The target is the CRISPR-associated protein Cas2 from Bacillales: MASEVYVFSYVCAFKEDWTNRCIDERMSKLYDIRKIYHALYMIKTTKDVELLEKYLVECFDNKDAYFLVDITDKPNRYKNIDSTDITIWLDDI

The starting antibody Fv, numbered sequentially along each chain (H: is heavy, L: is light, and target residues have no prefix): VH: QVQLVQSGAEVKKPGSSVKVSCKASGGTISDAFVSWVRQAPGQGLEWMGWIFPAFDPTNYAQKFQGRVIITADESSNTAYMELNSLKSEDTAVYYCAKRSTGGRRGRGFEPDRYVEIWGQGTMVTVSS VL: DIVLTQTPLSLPVSLGDQASISCRSSQSLLYSNGNTFLHWYLQKPGQSPKLLIYKVSNRASGVPDRFSGSGSGTDFTLKISRVEAEDLGVYFCSQEGYKYPFTFGAGTKLELK

All structures and outcomes here come from computational predictions of the interface, not from measurements.

## Round 1: H:P111

How does H:P111->V rate as a change to binding? Beneficial, the prediction says. The proline in CDR-H3 rests against target V57 and E58, and valine keeps the contact with E58. No new contact explains the gain, though freeing the backbone from the proline ring may help the loop settle. This variant becomes the working design.

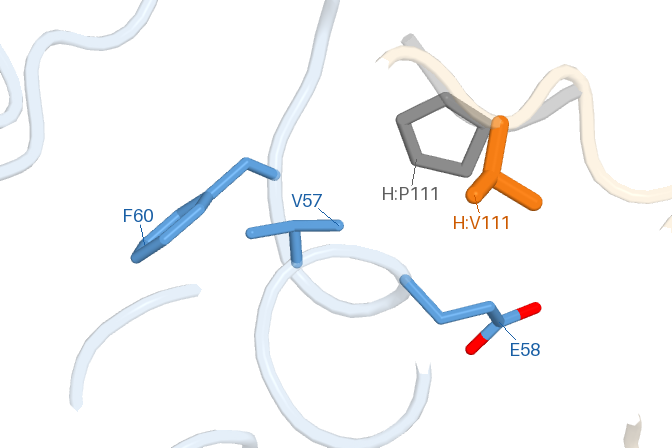
H:P111->V beside target V57, E58 and F60, with the old side chain gray, the new one orange and target residues blue. Here and below, any dashes link polar atoms that lie close in one sampled model; the description keeps to bonds found in a majority of the models.

## Round 2: H:R104 and H:R107

Does H:R104->H/H:R107->Y improve or worsen binding? It is predicted to worsen it. In CDR-H3, H:R104 forms salt bridges with target E50 and E53, while H:R107 only grazes E53 and Y66. Neither new residue holds a lasting contact. Losing the positive charge beside this acidic patch is the likely cost, although the replacements are not tested separately. Both arginines stay.

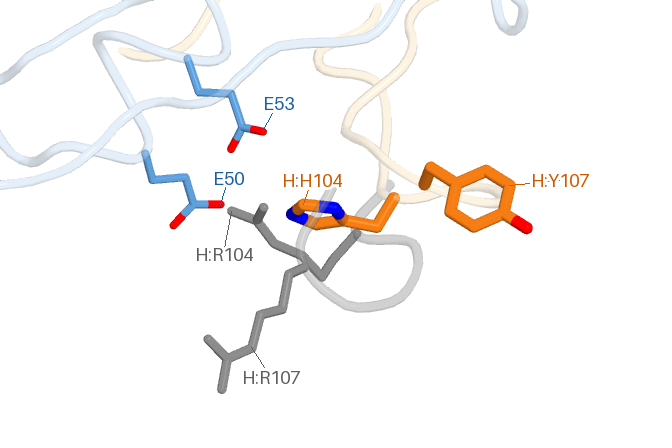
H:R104->H/H:R107->Y with target E50 and E53.

## Round 3: H:F33 and H:P57

Gain, loss or no change from H:F33->Q/H:P57->D? A large predicted loss. H:F33 in CDR-H1 lies against target R26, Y55 and E58, whereas glutamine merely brushes L30. H:P57 in CDR-H2 touches K29 and Y55; aspartate instead pairs with K47, meets L51 and hydrogen-bonds to Y55.

The binder shifts, separating H:F52 from K54, H:T58 from K29 and H:E74 from K47. The new polar contacts apparently cannot make up for this, and the pair is dropped.

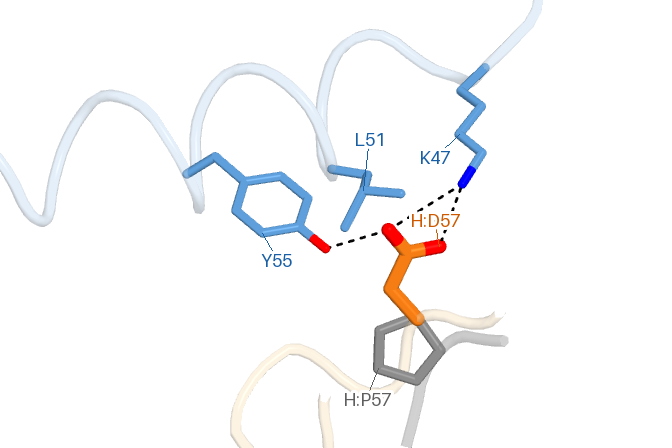
H:P57->D with target K47, L51 and Y55, the old binder overlaid on the new pose.

## Round 4: H:F33 and H:F55

How does H:F33->R/H:F55->S rate? Very harmful, by prediction. Besides the H:F33 ring, this removes H:F55 of CDR-H2, which nestles among target L30, K47, L51, L52 and Y55. The variant cannot be placed reliably, so its contacts are unknown. Plausibly serine is too small and polar for that largely hydrophobic pocket, and arginine sits poorly near R26. The working design is unchanged.

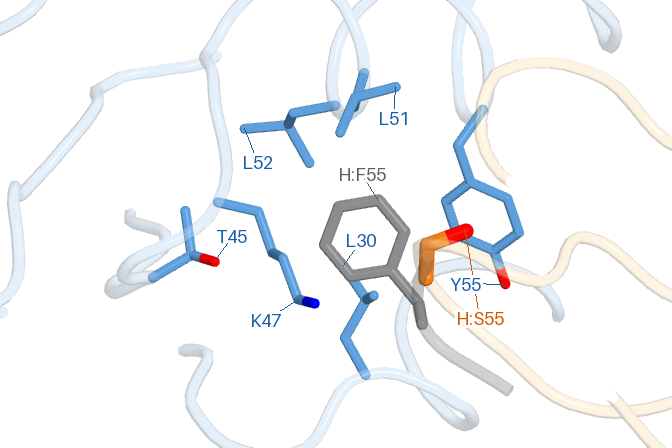
H:F55->S overlaid on the earlier design's pose, near target L30, K47, L51, L52 and Y55.

## Round 5: H:S30 and L:Y100

Does H:S30->A/L:Y100->V help or hurt? Neither; the prediction looks neutral. Serine and alanine alike only skim target L51 from CDR-H1. In CDR-L3, valine gives up the tyrosine's hydrogen bond to R26, while L:N33 gains contact with F14. That bond seems dispensable or compensated. Neither replacement is kept.

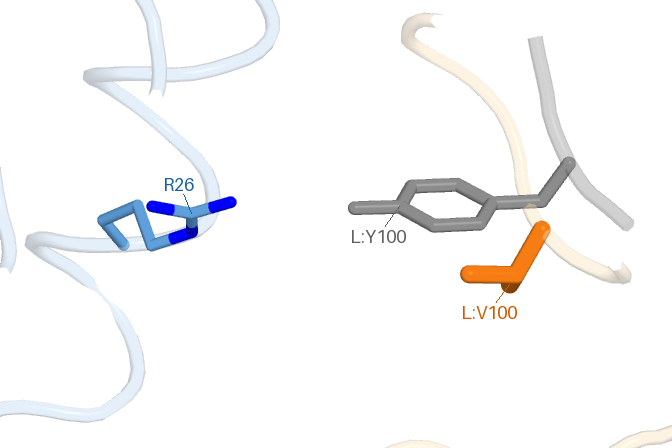
L:Y100->V with target R26.

## Round 6: L:Y31

Gain, loss or no change from L:Y31->L? Essentially no predicted change. Tyrosine and leucine both lean on target W18 from CDR-L1, and the neighboring L:S32 picks up a hydrogen bond to E16. Nonpolar bulk appears to serve here as well as a ring does. The working design retains tyrosine.

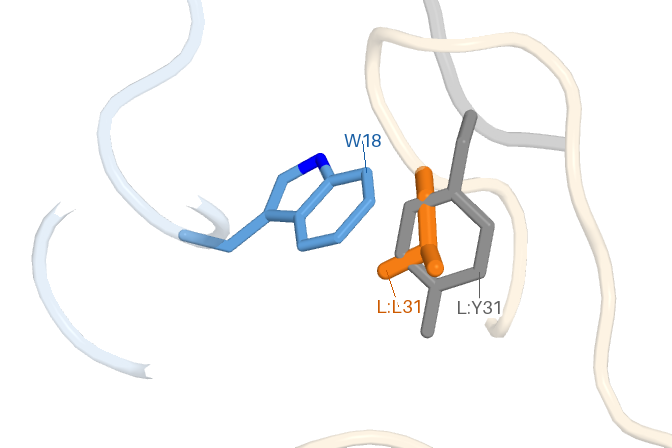
L:Y31->L with target W18.

## Round 7: H:F33

What does H:F33->G do to binding? It is predicted to be very harmful. Without a side chain, the packing against target R26, Y55 and E58 dwindles to a faint touch on E58. H:R113 also loses its packing and salt bridge with E58. This lone replacement suggests that the ring both fills space and supports neighboring contacts. Glycine is rejected.

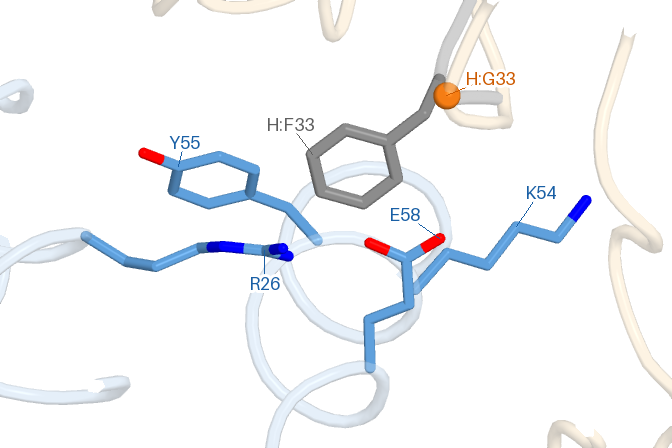
H:F33->G with target R26, K54, Y55 and E58.

## Round 8: H:T58 and H:R113

Is binding better or worse with H:T58->W/H:R113->S? Worse, as modelled. In CDR-H2, tryptophan preserves the threonine's hydrogen bond to target K29, which uses the binder's backbone. In CDR-H3, H:R113 lies near the like-charged R26 but grips E58 through packing, a salt bridge and a hydrogen bond to its backbone. Serine does none of this.

H:R99 loses its own bridge to E58, and new contacts from H:T101 to E58 and H:V111 to N62 fall short of compensating. The missing H:R113 side chain is the likelier cause, and both replacements are discarded.

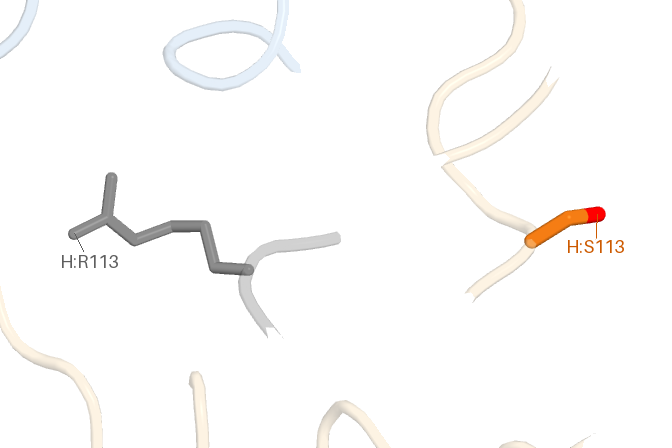
H:R113->S, the old binder overlaid on the new pose, with no target residue near enough to draw.

## Round 9: H:F55

Gain, loss or no change from H:F55->H? A large computed loss. Histidine still meets target L30, K47, L52 and Y55, but trades packing against L51 for hydrogen bonds to the backbone of L51 and L52. The H:R99 bridge to E58 also disappears. Burying a polar ring among leucines probably costs more than those bonds return. Phenylalanine stays.

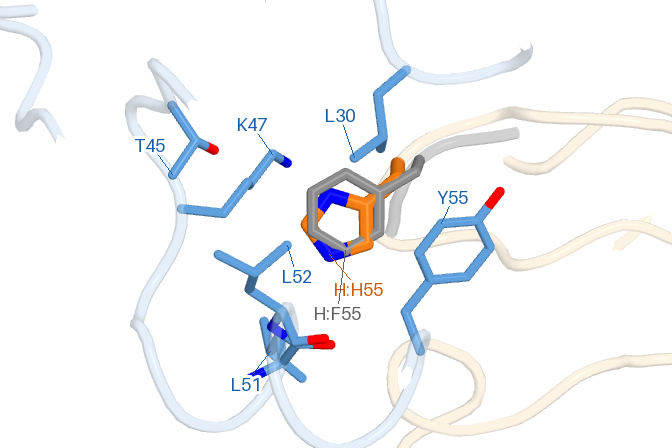
H:F55->H among target L30, K47, L51, L52 and Y55.

## Round 10: H:F33 and H:P57

How does H:F33->Y/H:P57->A rate? Beneficial, according to the prediction. Tyrosine preserves the ring's contacts with target R26, Y55 and E58, and adds hydrogen bonds to R26 and the backbone of Y55. Alanine touches K29 and Y55 as proline does. Adding a hydroxyl without sacrificing packing is an appealing explanation, but alanine may contribute too. Both enter the working design.

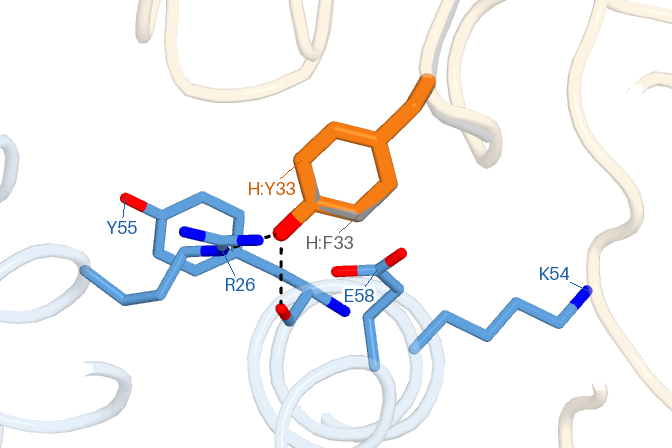
H:F33->Y with target R26, K54, Y55 and E58.

## Round 11: H:T58 and H:R99

Does H:T58->A/H:R99->A improve or worsen binding? Neither; it is modelled as about neutral. The backbone bond to target K29 again survives a new side chain, while CDR-H3 loses the H:R99 salt bridge to E58. H:Y33 lets go of Y55 and E58, but L:S32 gains hydrogen bonds to D17 and the backbone of W18, perhaps offsetting the losses. The pair is not carried forward.

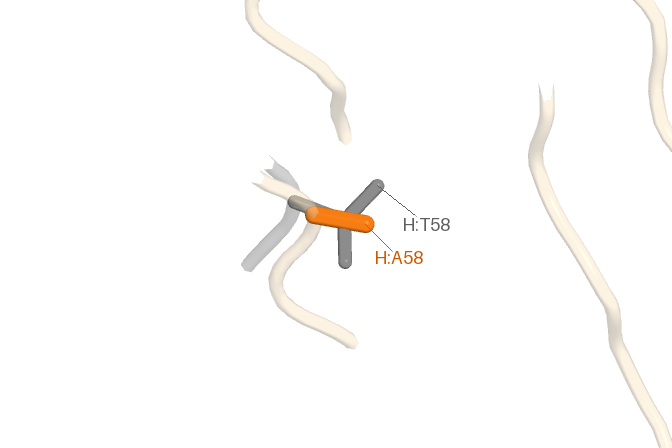
H:T58->A, with no target residue near enough to draw.

## Round 12: H:N59 and L:S32

Gain, loss or no change from H:N59->H/L:S32->Q? A predicted gain. In CDR-H2, histidine keeps the asparagine's hydrogen bond to target E25 and also presses against it. In CDR-L1, serine hardly reaches F14, E16 and W18, whereas the longer glutamine settles onto F14 and E16.

Elsewhere, H:F109 exchanges packing on E50 for a backbone bond to E53, and L:Y31 leaves W18. The larger side chains probably fill gaps, though their shares cannot be separated. Both join the working design.

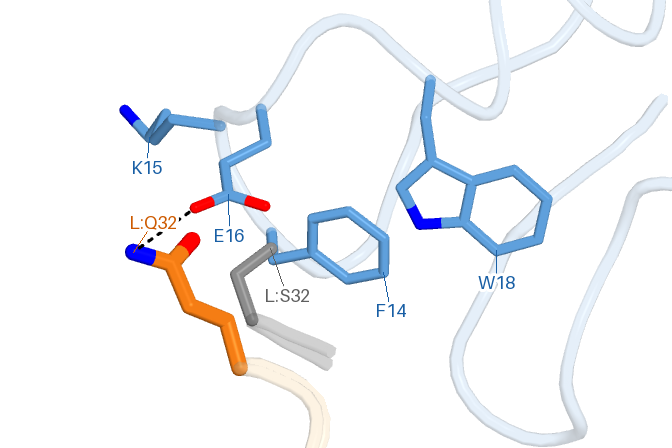
L:S32->Q with target F14, K15, E16 and W18.

## Round 13: H:F55 and H:E110

What is the verdict on H:F55->L/H:E110->D? Harmful, by prediction. Leucine retains target L30, K47, L51 and Y55 but misses L52. In CDR-H3, aspartate touches N62 just as glutamate does. H:D31 and H:F52 gain contact with L51, and H:F109 returns to E50 while losing its bond to E53. Hydrophobicity alone may not be enough for the H:F55 pocket, although aspartate could share the blame. Neither is adopted.

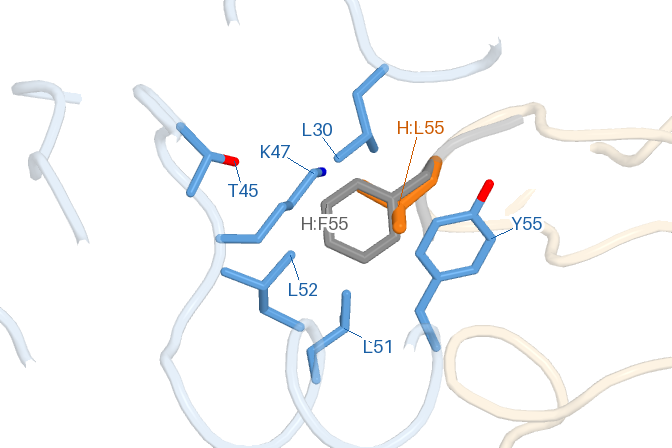
H:F55->L among target L30, K47, L51, L52 and Y55.

## Round 14: H:Y33 and L:Y100

Does H:Y33->K/L:Y100->L help or hurt? It is expected to hurt badly. Both tyrosines hydrogen-bond to target R26, and both bonds vanish. Lysine forms a salt bridge with E58 but abandons Y55 and puts positive charge beside R26; leucine finds no stable partner. H:W50 loses its packing on R26, H:R113 its packing on E58, and H:F109 its bond to E53.

Since round 5 tolerates the loss of L:Y100, lysine is the stronger suspect. The working design stands.

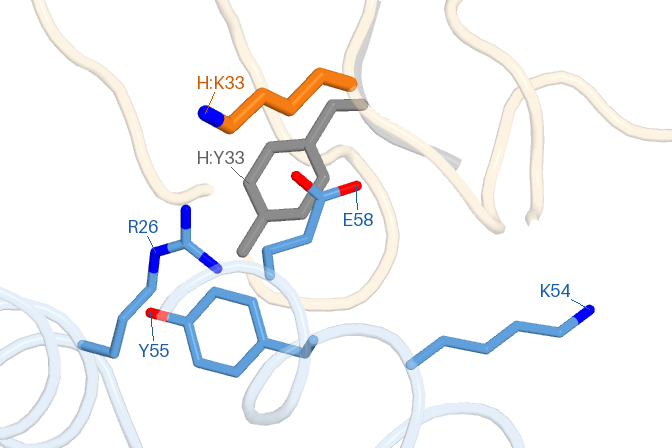
H:Y33->K with target R26, K54, Y55 and E58.

## Round 15: H:F109

Gain, loss or no change from H:F109->I? No appreciable change is predicted. Isoleucine in CDR-H3 covers target E53, K54 and V57 as phenylalanine does, and keeps the backbone bond to Y66 while losing the one to E53. A bulky aliphatic group seems sufficient here, but the replacement is not kept.

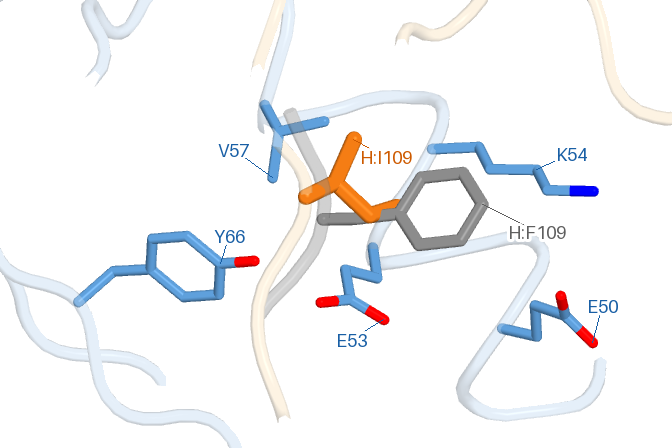
H:F109->I with target E50, E53, K54, V57 and Y66.

## Which design comes out best?

The working design from round 12, carrying H:F33->Y/H:P57->A/H:N59->H/H:P111->V/L:S32->Q, is predicted to bind far better than the start, with a confidently modelled interface.

Its sequence: VH: QVQLVQSGAEVKKPGSSVKVSCKASGGTISDAYVSWVRQAPGQGLEWMGWIFPAFDATHYAQKFQGRVIITADESSNTAYMELNSLKSEDTAVYYCAKRSTGGRRGRGFEVDRYVEIWGQGTMVTVSS VL: DIVLTQTPLSLPVSLGDQASISCRSSQSLLYQNGNTFLHWYLQKPGQSPKLLIYKVSNRASGVPDRFSGSGSGTDFTLKISRVEAEDLGVYFCSQEGYKYPFTFGAGTKLELK

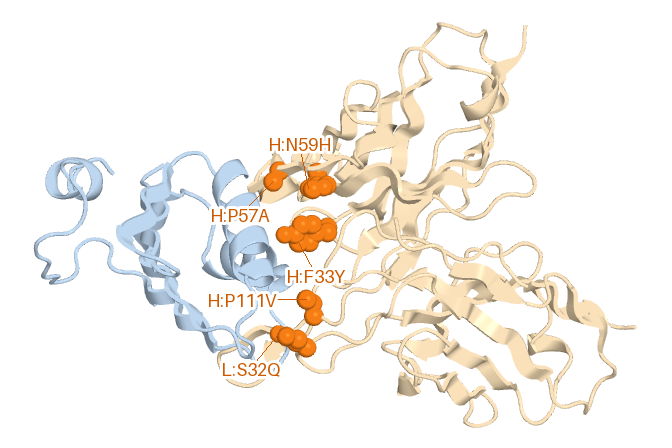
The whole final complex, with the target pale blue, the binder pale orange and side chains that differ from the start as orange spheres.

## What does this target want from a binder?

The predictions favor aromatic anchors at H:33 and H:55. At H:33, the best design has tyrosine, which packs against target R26, Y55 and E58 while adding hydrogen bonds. At H:55, phenylalanine suits the pocket around L30, L51, L52 and Y55 better than any alternative tried.

Around these, they favor arginine at H:104, facing E50 and E53, and at H:113, facing E58, with valine at H:111. Alanine at H:57, histidine at H:59 and glutamine at L:32 also belong to the best design, though each is supported only as part of a pair. There appears to be more freedom at L:31 and H:109, which accept bulky aliphatic residues, and at H:58, which binds through its backbone.

The predictions argue against removing the ring at H:33, putting polar residues at H:55, or stripping the arginines from H:104 and H:113. New hydrogen bonds and salt bridges look most useful when the existing packing survives.